Researcher: The target is a dihydrofolate reductase family protein from Actinomycetes, or possibly one domain of it: MAAWINARYPETLPTHIRKLVGLDGVPNQVFDTLVMGRGTYEPALDVPATSPYSHLRQYVVSSTLTIDDPTVRVETGDPVELVRRLKAEDTGLDIYLCGGGKPAASLLPEIDEIILKSYPVVAGAGIPMFSRRFQPTLFTPARRESFDNGAQVTWLTRG

The starting minibinder is: MRRRRISIEALMGLDNVFMPYDEYAEELERELDEFFRELLEEEEDPEKRILIILDAIDVKSFIIYGSNPTAEQRKRLYEEMRELDRELEELRRR

The predicted pose of the binder on its target:
Amino acid sequence: MAAWINARYPETLPTHIRKLVGLDGVPNQVFDTLVMGRGTYEPALDVPATSPYSHLRQYVVSSTLTIDDPTVRVETGDPVELVRRLKAEDTGLDIYLCGGGKPAASLLPEIDEIILKSYPVVAGAGIPMFSRRFQPTLFTPARRESFDNGAQVTWLTRG
Amino acid sequence: MRRRRISIEALMGLDNVFMPYDEYAEELERELDEFFRELLEEEEDPEKRILIILDAIDVKSFIIYGSNPTAEQRKRLYEEMRELDRELEELRRR
């Protein structure tokens, strides 16, 4: 599964992971911009890296974070307004929302595609990726890929 | 002029529950590590072993960057990724 996904979306890997898996220097295929929360950004500092997706335009949504790297922009305002502004740009490539938590929950109305990766494992317990009030939101299954180890990928789109 | 789209990835199990972070991440991670280890024990083809290791790396990367782990969890996950990287390098040298 991962090798297939990485060939399709090499730009969704952090820069140090791209080097590790042999994708350093591969051009962006689908996304040119990444939006992330603080919880997605901060782990890169342990590598260390201050620009963990240096091949992408990088936005961190946080009211409190200060970043001393000009390649990474901190957005302290409403993440919905950021995303609507980015969608209006004409760059030819799309936007990747990296990580869950508060940004993902608030951005659900703006999410056009969900890529569901699953392994043949019963978790038994879990945390909703979109922790919101009860409001069922319909998506259309657009594609499904199955792999020999029982892993699957399902693409869900809004229409 | 095409309106740009936003995509997000999610990781889930067969019971359609999104993978937990925080409290249960260590237990779930151990179950996934066991799953990948069992696959590697049965696989003799170096090319297919590489694919299994890449899947294991992807799961750890998703937990690190996608599930808001604690500092202790991140340290352990990066250590385990370095171990997987060493196995990957060994297989690629053949």

Modeller: All structures and binding effects here are computed rather than measured, and may be mistaken.

Researcher: What do the binder mutations Arg4 to Lys, just before the strand, and Phe18 to Trp, in the loop after it, do?

Modeller: Predicted binding is about the same, so neither is kept. Lys4 retains the salt bridge to target Asp32 but loses arginine's bridge to Glu89 and its hydrogen bonds to Thr33 and Thr91. The larger Trp18 adds contact with target Gly100 and Ile127, so losses and gains may cancel.

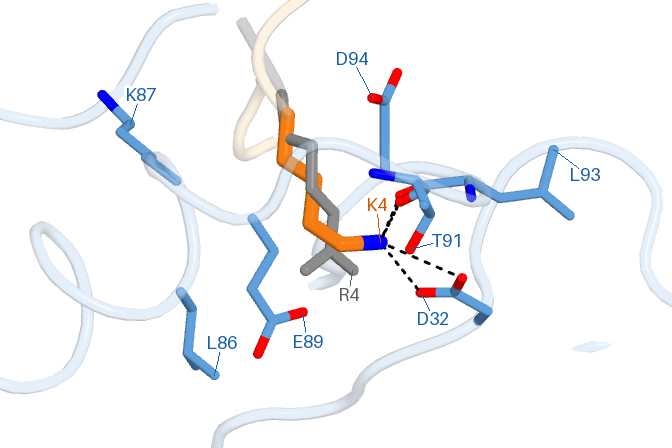
Arg4 to Lys near target Asp32, Glu89 and Thr91, with the old side chain gray, the new one orange and target residues blue. In every panel, a dashed line is a polar contact in that particular model; the discussion ignores those that don't recur across predictions.

Researcher: And Ile6 to Val in the strand, with Met12 to Glu just beyond it?

Modeller: Predicted binding is stronger, and this becomes the working design. Val6 preserves backbone hydrogen bonds to target Asp112 and Glu113 while trading contact with Val83 for Ile111. Glu12 loses a backbone bond to target Tyr119 but hydrogen-bonds to Ser118, whose hydroxyl suits a carboxylate. Either mutation could be responsible.

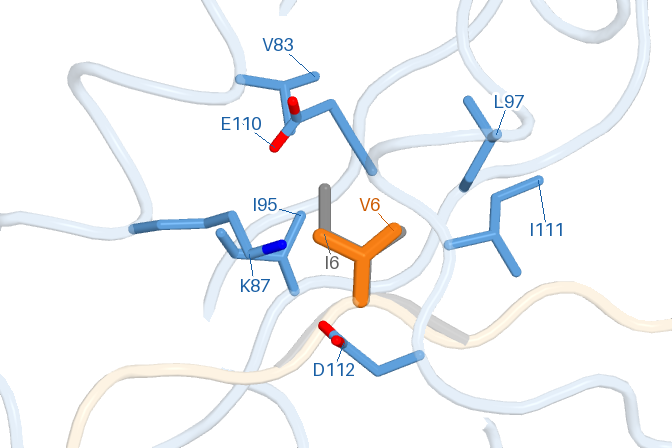
Ile6 to Val among target Val83, Ile95 and Ile111.

Researcher: What about Met19 to Leu in the loop, Ser61 to Asn in helix 2 and Arg92 to Val in helix 3?

Modeller: That mutant has weaker predicted binding and is dropped. Leu19 rests against target Ile127 as methionine does, and the other two positions only graze the target before and after. Elsewhere, contacts shift, with binder Asp55 leaving target Tyr119 and binder Asp58 leaving target Ala2, but no clear cause emerges.

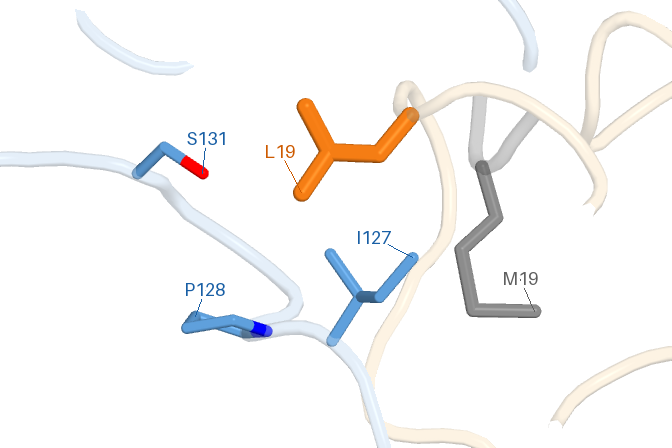
Met19 to Leu beside target Ile127, Pro128 and Ser131.

Researcher: How about Arg3 to Gln and Arg5 to Gln, at the start of the strand?

Modeller: Predicted binding hardly moves, and the arginines stay. Gln3 makes fuller contact with target Lys87, while Gln5 keeps the hydrogen bonds to target Asp94 and Ile95. Those use the binder's backbone, which may explain why the charge is dispensable.

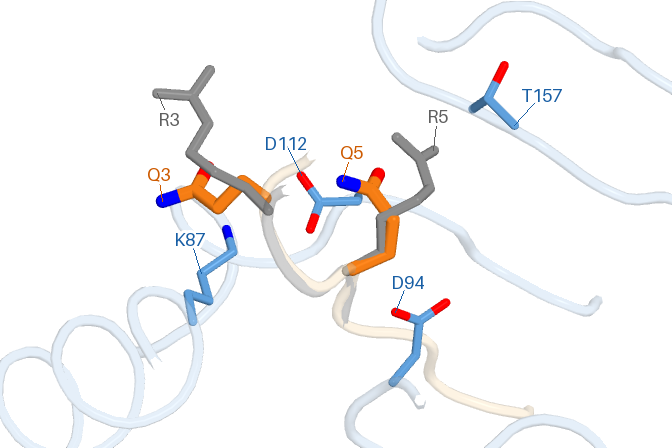
Arg3 to Gln and Arg5 to Gln near target Lys87, Asp94 and Asp112.

Researcher: What happens with Phe18 to Val, Leu32 to Thr in helix 1, and Asp55 to Phe and Ser61 to Val in helix 2?

Modeller: Predicted binding is far weaker, and they are discarded. The mutant cannot be placed reliably, so only the old contacts offer clues. Leu32 lies against target Tyr119 and Val121, and Asp55 hydrogen-bonds to target Asn149 and the backbone of Met1 and Ala2. Threonine offers less nonpolar surface, and phenylalanine cannot make those bonds; either might hurt.

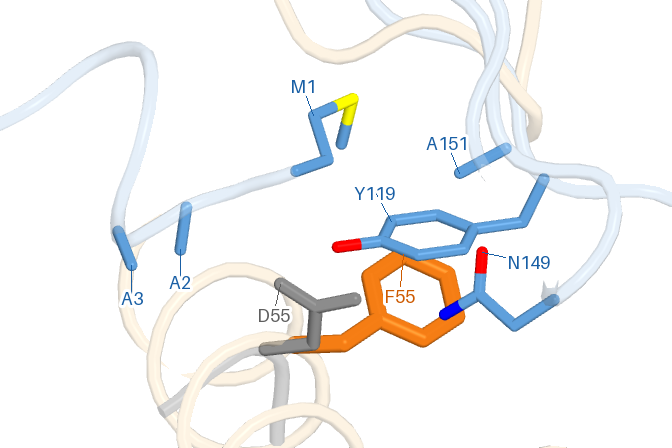
Asp55 to Phe near target Met1, Ala2 and Asn149, with the mutant laid onto the earlier pose.

Researcher: And Arg4 to Glu, Val6 to Ile, Phe18 to Leu, and Leu39 to Ile in helix 1?

Modeller: These give much weaker predicted binding, with no dependable pose, and are set aside. Arg4 bridges to target Asp32 and Glu89, both of which would repel a glutamate. That makes charge reversal a plausible cause, especially as the starting design accommodates Ile6.

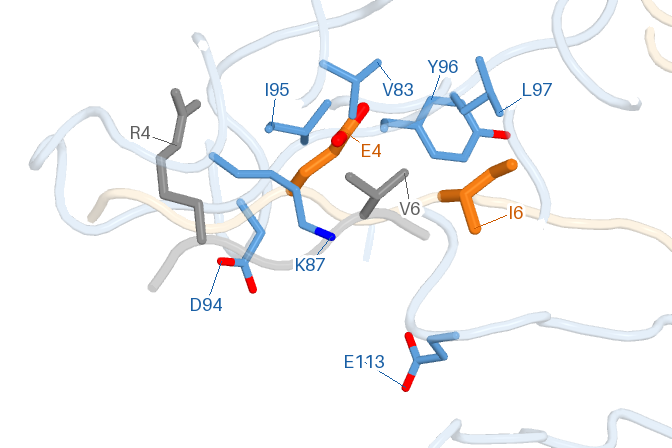
Arg4 to Glu and Val6 to Ile near target Lys87, Asp94 and Ile95, with the mutant laid onto the earlier pose.

Researcher: What of Phe18 to Tyr, Leu39 to Phe, Asp55 to Glu and Ser61 to Asn?

Modeller: The working design stays, because predicted binding is far weaker. The mutant's placement is uncertain. Glu55 keeps the charge, but its extra carbon could misalign the hydrogen bonds at the target's N-terminus. Phe39 also adds bulk where leucine just brushes target Asn149, so the blame is unsettled.

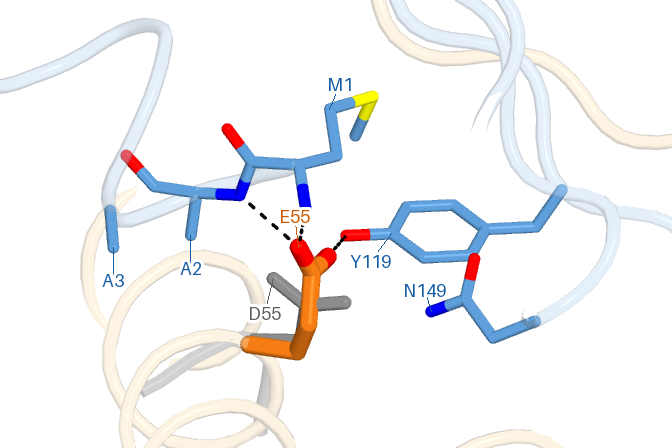
Asp55 to Glu beside target Met1, Ala2 and Asn149.

Researcher: Suppose Phe18 to Tyr comes with Asn16 to Arg in the same loop, and Tyr78 to Phe in helix 3?

Modeller: Predicted binding is essentially unchanged, and none is adopted. Arg16 reaches target Ile127, and the ring at 18 exchanges target Gly99, Gly100 and Ala104 for Met129. Phe78 loses the hydroxyl's bond to the backbone of target Pro43 but lies against His16, Pro43, Asp46 and Val47. Tyr18 alone therefore seems unlikely to explain the previous mutant.

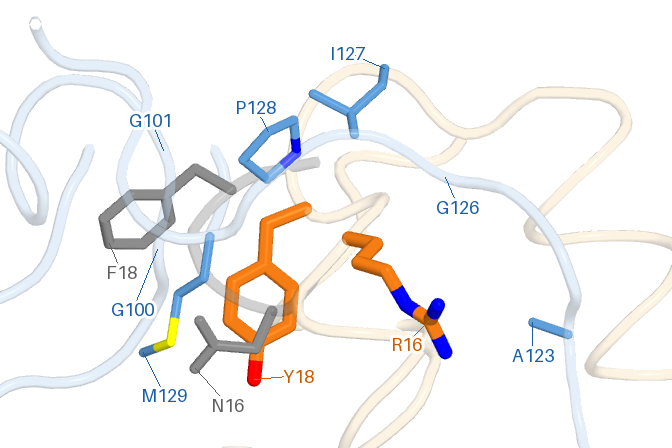
Asn16 to Arg and Phe18 to Tyr near target Gly100, Ile127 and Met129.

Researcher: How do Arg2 to Lys at the binder's N-terminus, Val6 to Leu, Asn16 to Trp and Leu54 to Phe in helix 2 fare?

Modeller: Predicted binding becomes much weaker, so they are left behind. No trustworthy pose is available. Lysine could in principle keep Arg2's salt bridge to target Asp94. Leu6 lacks the beta-branching of valine and isoleucine, which suits strands, and Phe54 might crowd target Val21, but these are guesses.

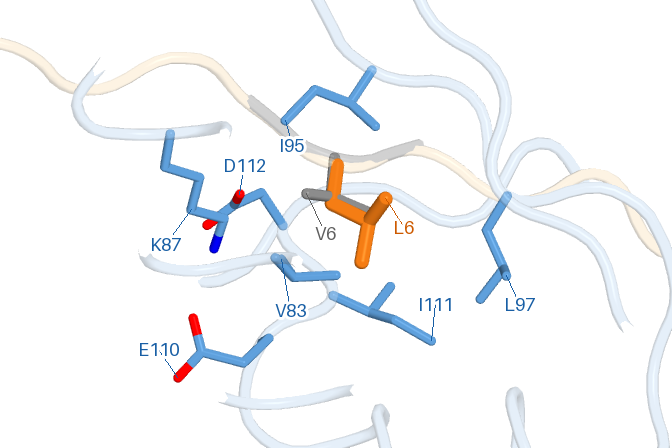
Val6 to Leu among target Lys87, Ile95 and Ile111.

Researcher: And Glu12 to Asp, with Leu54 to Ala and Asp58 to Glu in helix 2?

Modeller: Far weaker binding is predicted, with no settled placement, and nothing carries forward. Asp12 may fall short of target Ser118, Ala54 may lose leucine's contact with target Val21, and Glu58 may distort the salt bridge to target Lys117. Each changes side-chain length at an existing contact.

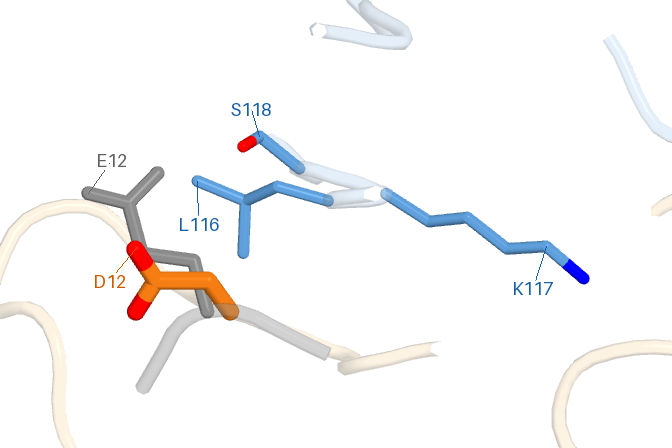
Glu12 to Asp beside target Leu116, Lys117 and Ser118.

Researcher: What comes of Asn16 to Pro and Phe18 to Gly?

Modeller: The pair gives stronger predicted binding and joins the working design. Asn16's faint contact with target Met129 fades, and Gly18 only skims target Gly100 and Gly101 where the ring makes fuller contact. Contacts do not explain the gain. Proline's rigidity and glycine's wider range of backbone angles might let the loop adopt a better shape.

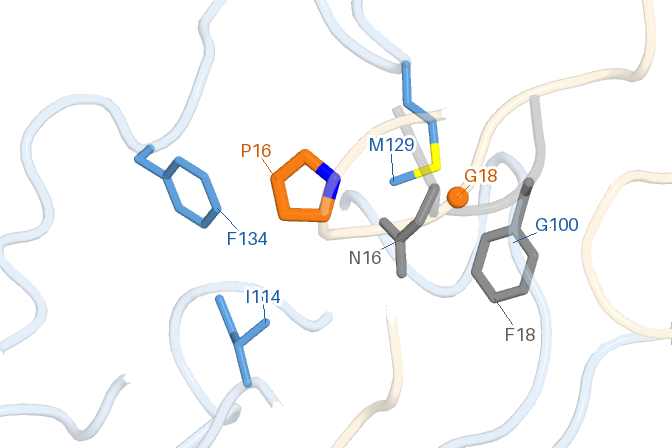
Asn16 to Pro and Phe18 to Gly near target Gly100 and Met129, with the old binder laid onto the new pose.

Researcher: What about Arg3 to Glu and Met19 to Ala, plus Leu51 to Asp and Gly66 to Gln in helix 2?

Modeller: Predicted binding is stronger, and all four are kept. Where glycine hardly reaches the target, Gln66 hydrogen-bonds to target Tyr96 and touches Cys98. Glu3 settles against target Lys87, whose charge complements it. Ala19 largely lets go of target Ile127, and position 51 remains peripheral. Gln66 is an appealing explanation, but no mutant isolates it.

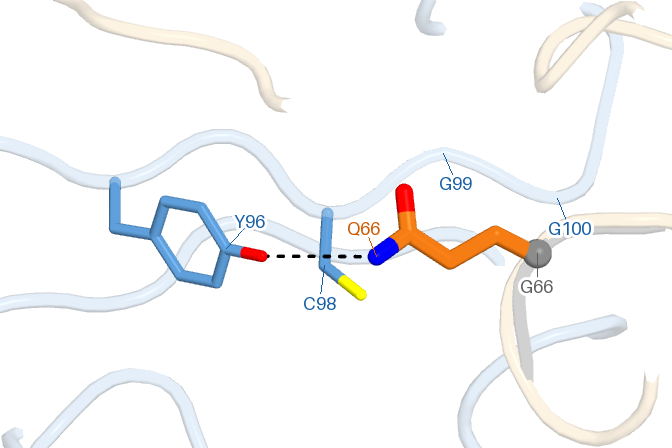
Gly66 to Gln beside target Tyr96 and Cys98.

Researcher: And Ile64 to His and Tyr65 to Val in helix 2, with Tyr78 to Lys?

Modeller: They make predicted binding much weaker and are rejected. His64 loses target Pro43, and Lys78 loses Pro43, Asp46 and Val47. Tyr65 spans target Pro14, His16, Thr40, Pro43 and Ala44, whereas valine reaches only Thr40. This patch appears to need broad nonpolar surfaces, and new hydrogen bonds from binder Asp51 to the target's N-terminus do not compensate.

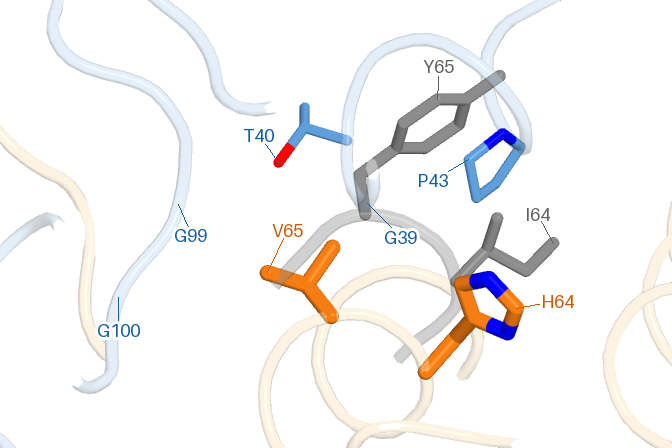
Ile64 to His and Tyr65 to Val near target Thr40 and Pro43, with the old binder laid onto the new pose.

Researcher: What do the binder's Met1 to Gly and, in the loop, Tyr21 to Phe do?

Modeller: Predicted binding stays about level, as might be expected at the fringe, and the working design stands. Binder Met1 only brushes target Asp90 and glycine loses that touch, while neither ring at 21 holds a lasting contact.

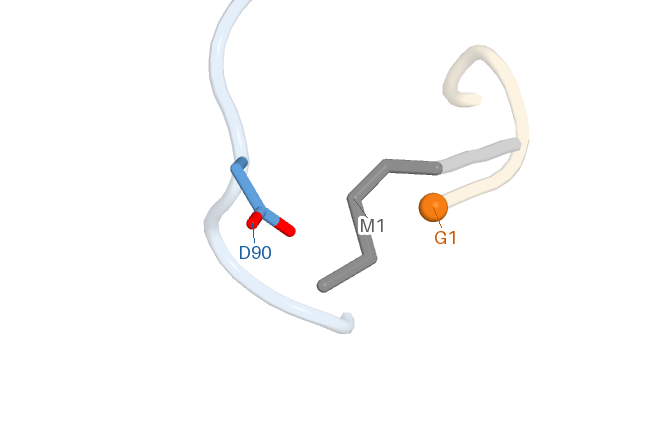
Binder Met1 to Gly near target Asp90.

Researcher: How about Gly13 to Leu in the loop, Phe36 to Ile in helix 1, Ser61 to Tyr and Tyr78 to Ile?

Modeller: Predicted binding is far weaker, with no credible pose, so they are dropped. The mutant removes Phe36's ring from target Tyr119 and Tyr78's from Asp46 and Val47. It also adds bulk at small residues, Gly13 near target Ile127 and Ser61 near target Pro14 and Ile17. Lost contact or crowding could be responsible.

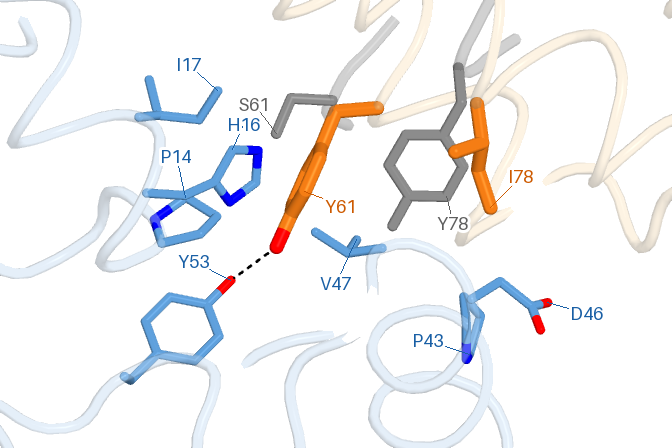
Ser61 to Tyr and Tyr78 to Ile near target Pro14, Ile17, Pro43 and Val47.

Researcher: And Met1 to Gly, Val17 to Pro in the loop, and Tyr78 to Phe and Asp85 to Ala in helix 3?

Modeller: Stronger binding is predicted, making this the working design. Gly1 stays marginal, and Pro17 loosens valine's contact with target Ala104 and Ala105. Phe78 again trades a hydrogen bond for wider ring contact, while Ala85 removes a charge beside the nonpolar target Leu20. Gly1 and Phe78 each appear in an earlier neutral mutant, which points tentatively to Pro17, Ala85 or the combination.

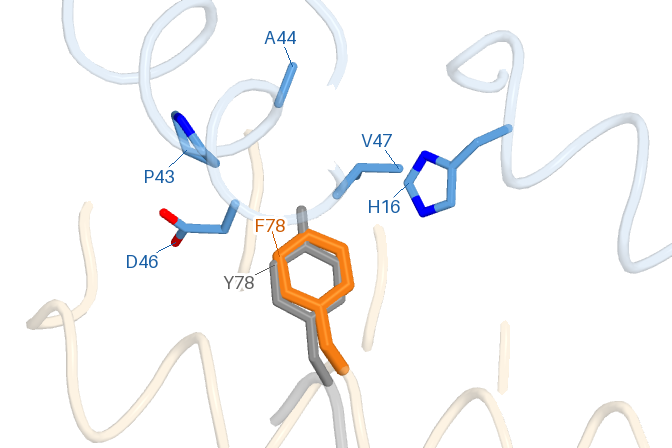
Tyr78 to Phe among target His16, Pro43, Asp46 and Val47.

Researcher: What about Ile52 to Thr in helix 2, with Met81 to Ile and Arg82 to Glu in helix 3?

Modeller: Predicted binding is stronger, and they carry forward. Position 52 has no stable target contact either way, Ile81 keeps target Ile17 but loses Leu20, and Glu82 comes within light reach of target His16 and Leu20. Binder Phe35 gains target Tyr119 and Asn149, while binder Tyr65 loses His16. These shifts do not clearly explain the result.

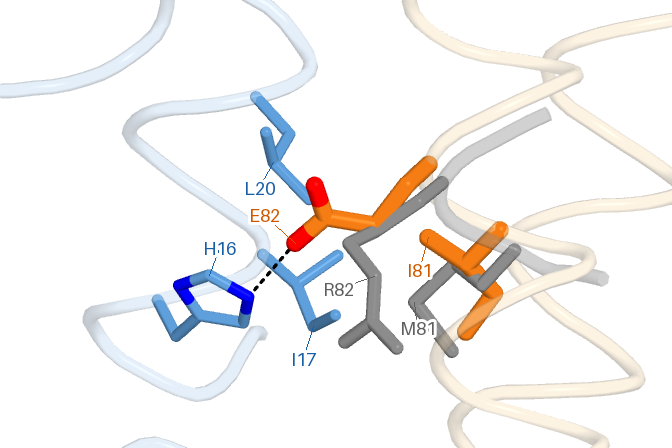
Met81 to Ile and Arg82 to Glu beside target His16, Ile17 and Leu20.

Researcher: Which design is best overall?

Modeller: That last mutant, with a confidently modelled interface and far stronger predicted binding than the start. Its sequence is: GRERRVSIEALEGLDPPGAPYDEYAEELERELDEFFRELLEEEEDPEKRIDTILDAIDVKSFIIYQSNPTAEQRKRLFEEIEELARELEELRRR

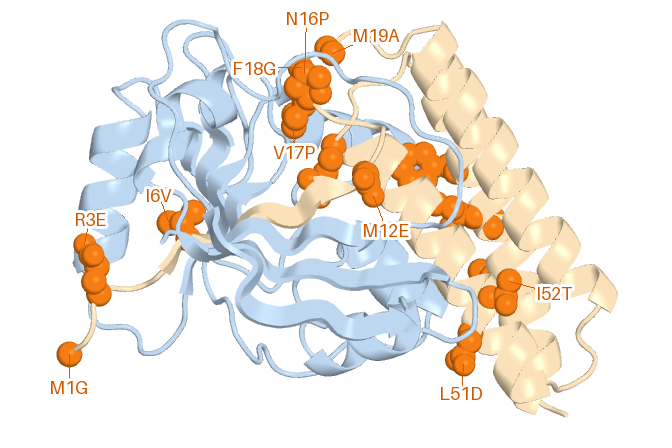
The final complex, with the target pale blue, the binder pale orange and side chains that differ from the start as orange spheres.

Researcher: So what does this target want from a binder?

Modeller: The predictions favor a strand, binder residues 5 to 11, hydrogen-bonded between the target strands around Ile95 and Ile115. They favor a positive residue at 4 for target Asp32, a beta-branched one at 6 and glutamate at 12 for target Ser118.

On the helices, they favor nonpolar Leu32, Phe35 and Phe36 around target Tyr119, and Leu54 against target Val21. Asp55 serves the target's N-terminus, Asp58 its Lys117 and Gln66 its Tyr96. Ile64 and aromatic rings at 65 and 78 cover target Pro43, with nonpolar residues at 81 and 85 facing target Ile17 and Leu20. The binder loop at 16 to 19 does well with proline and small residues, despite fewer contacts.

The predictions argue against a negative charge at 4, losing the rings at 36, 65 or 78, enlarging Ser61, and resizing residues 54, 55 or 58. Those warnings come from combined mutations, so each alone is provisional.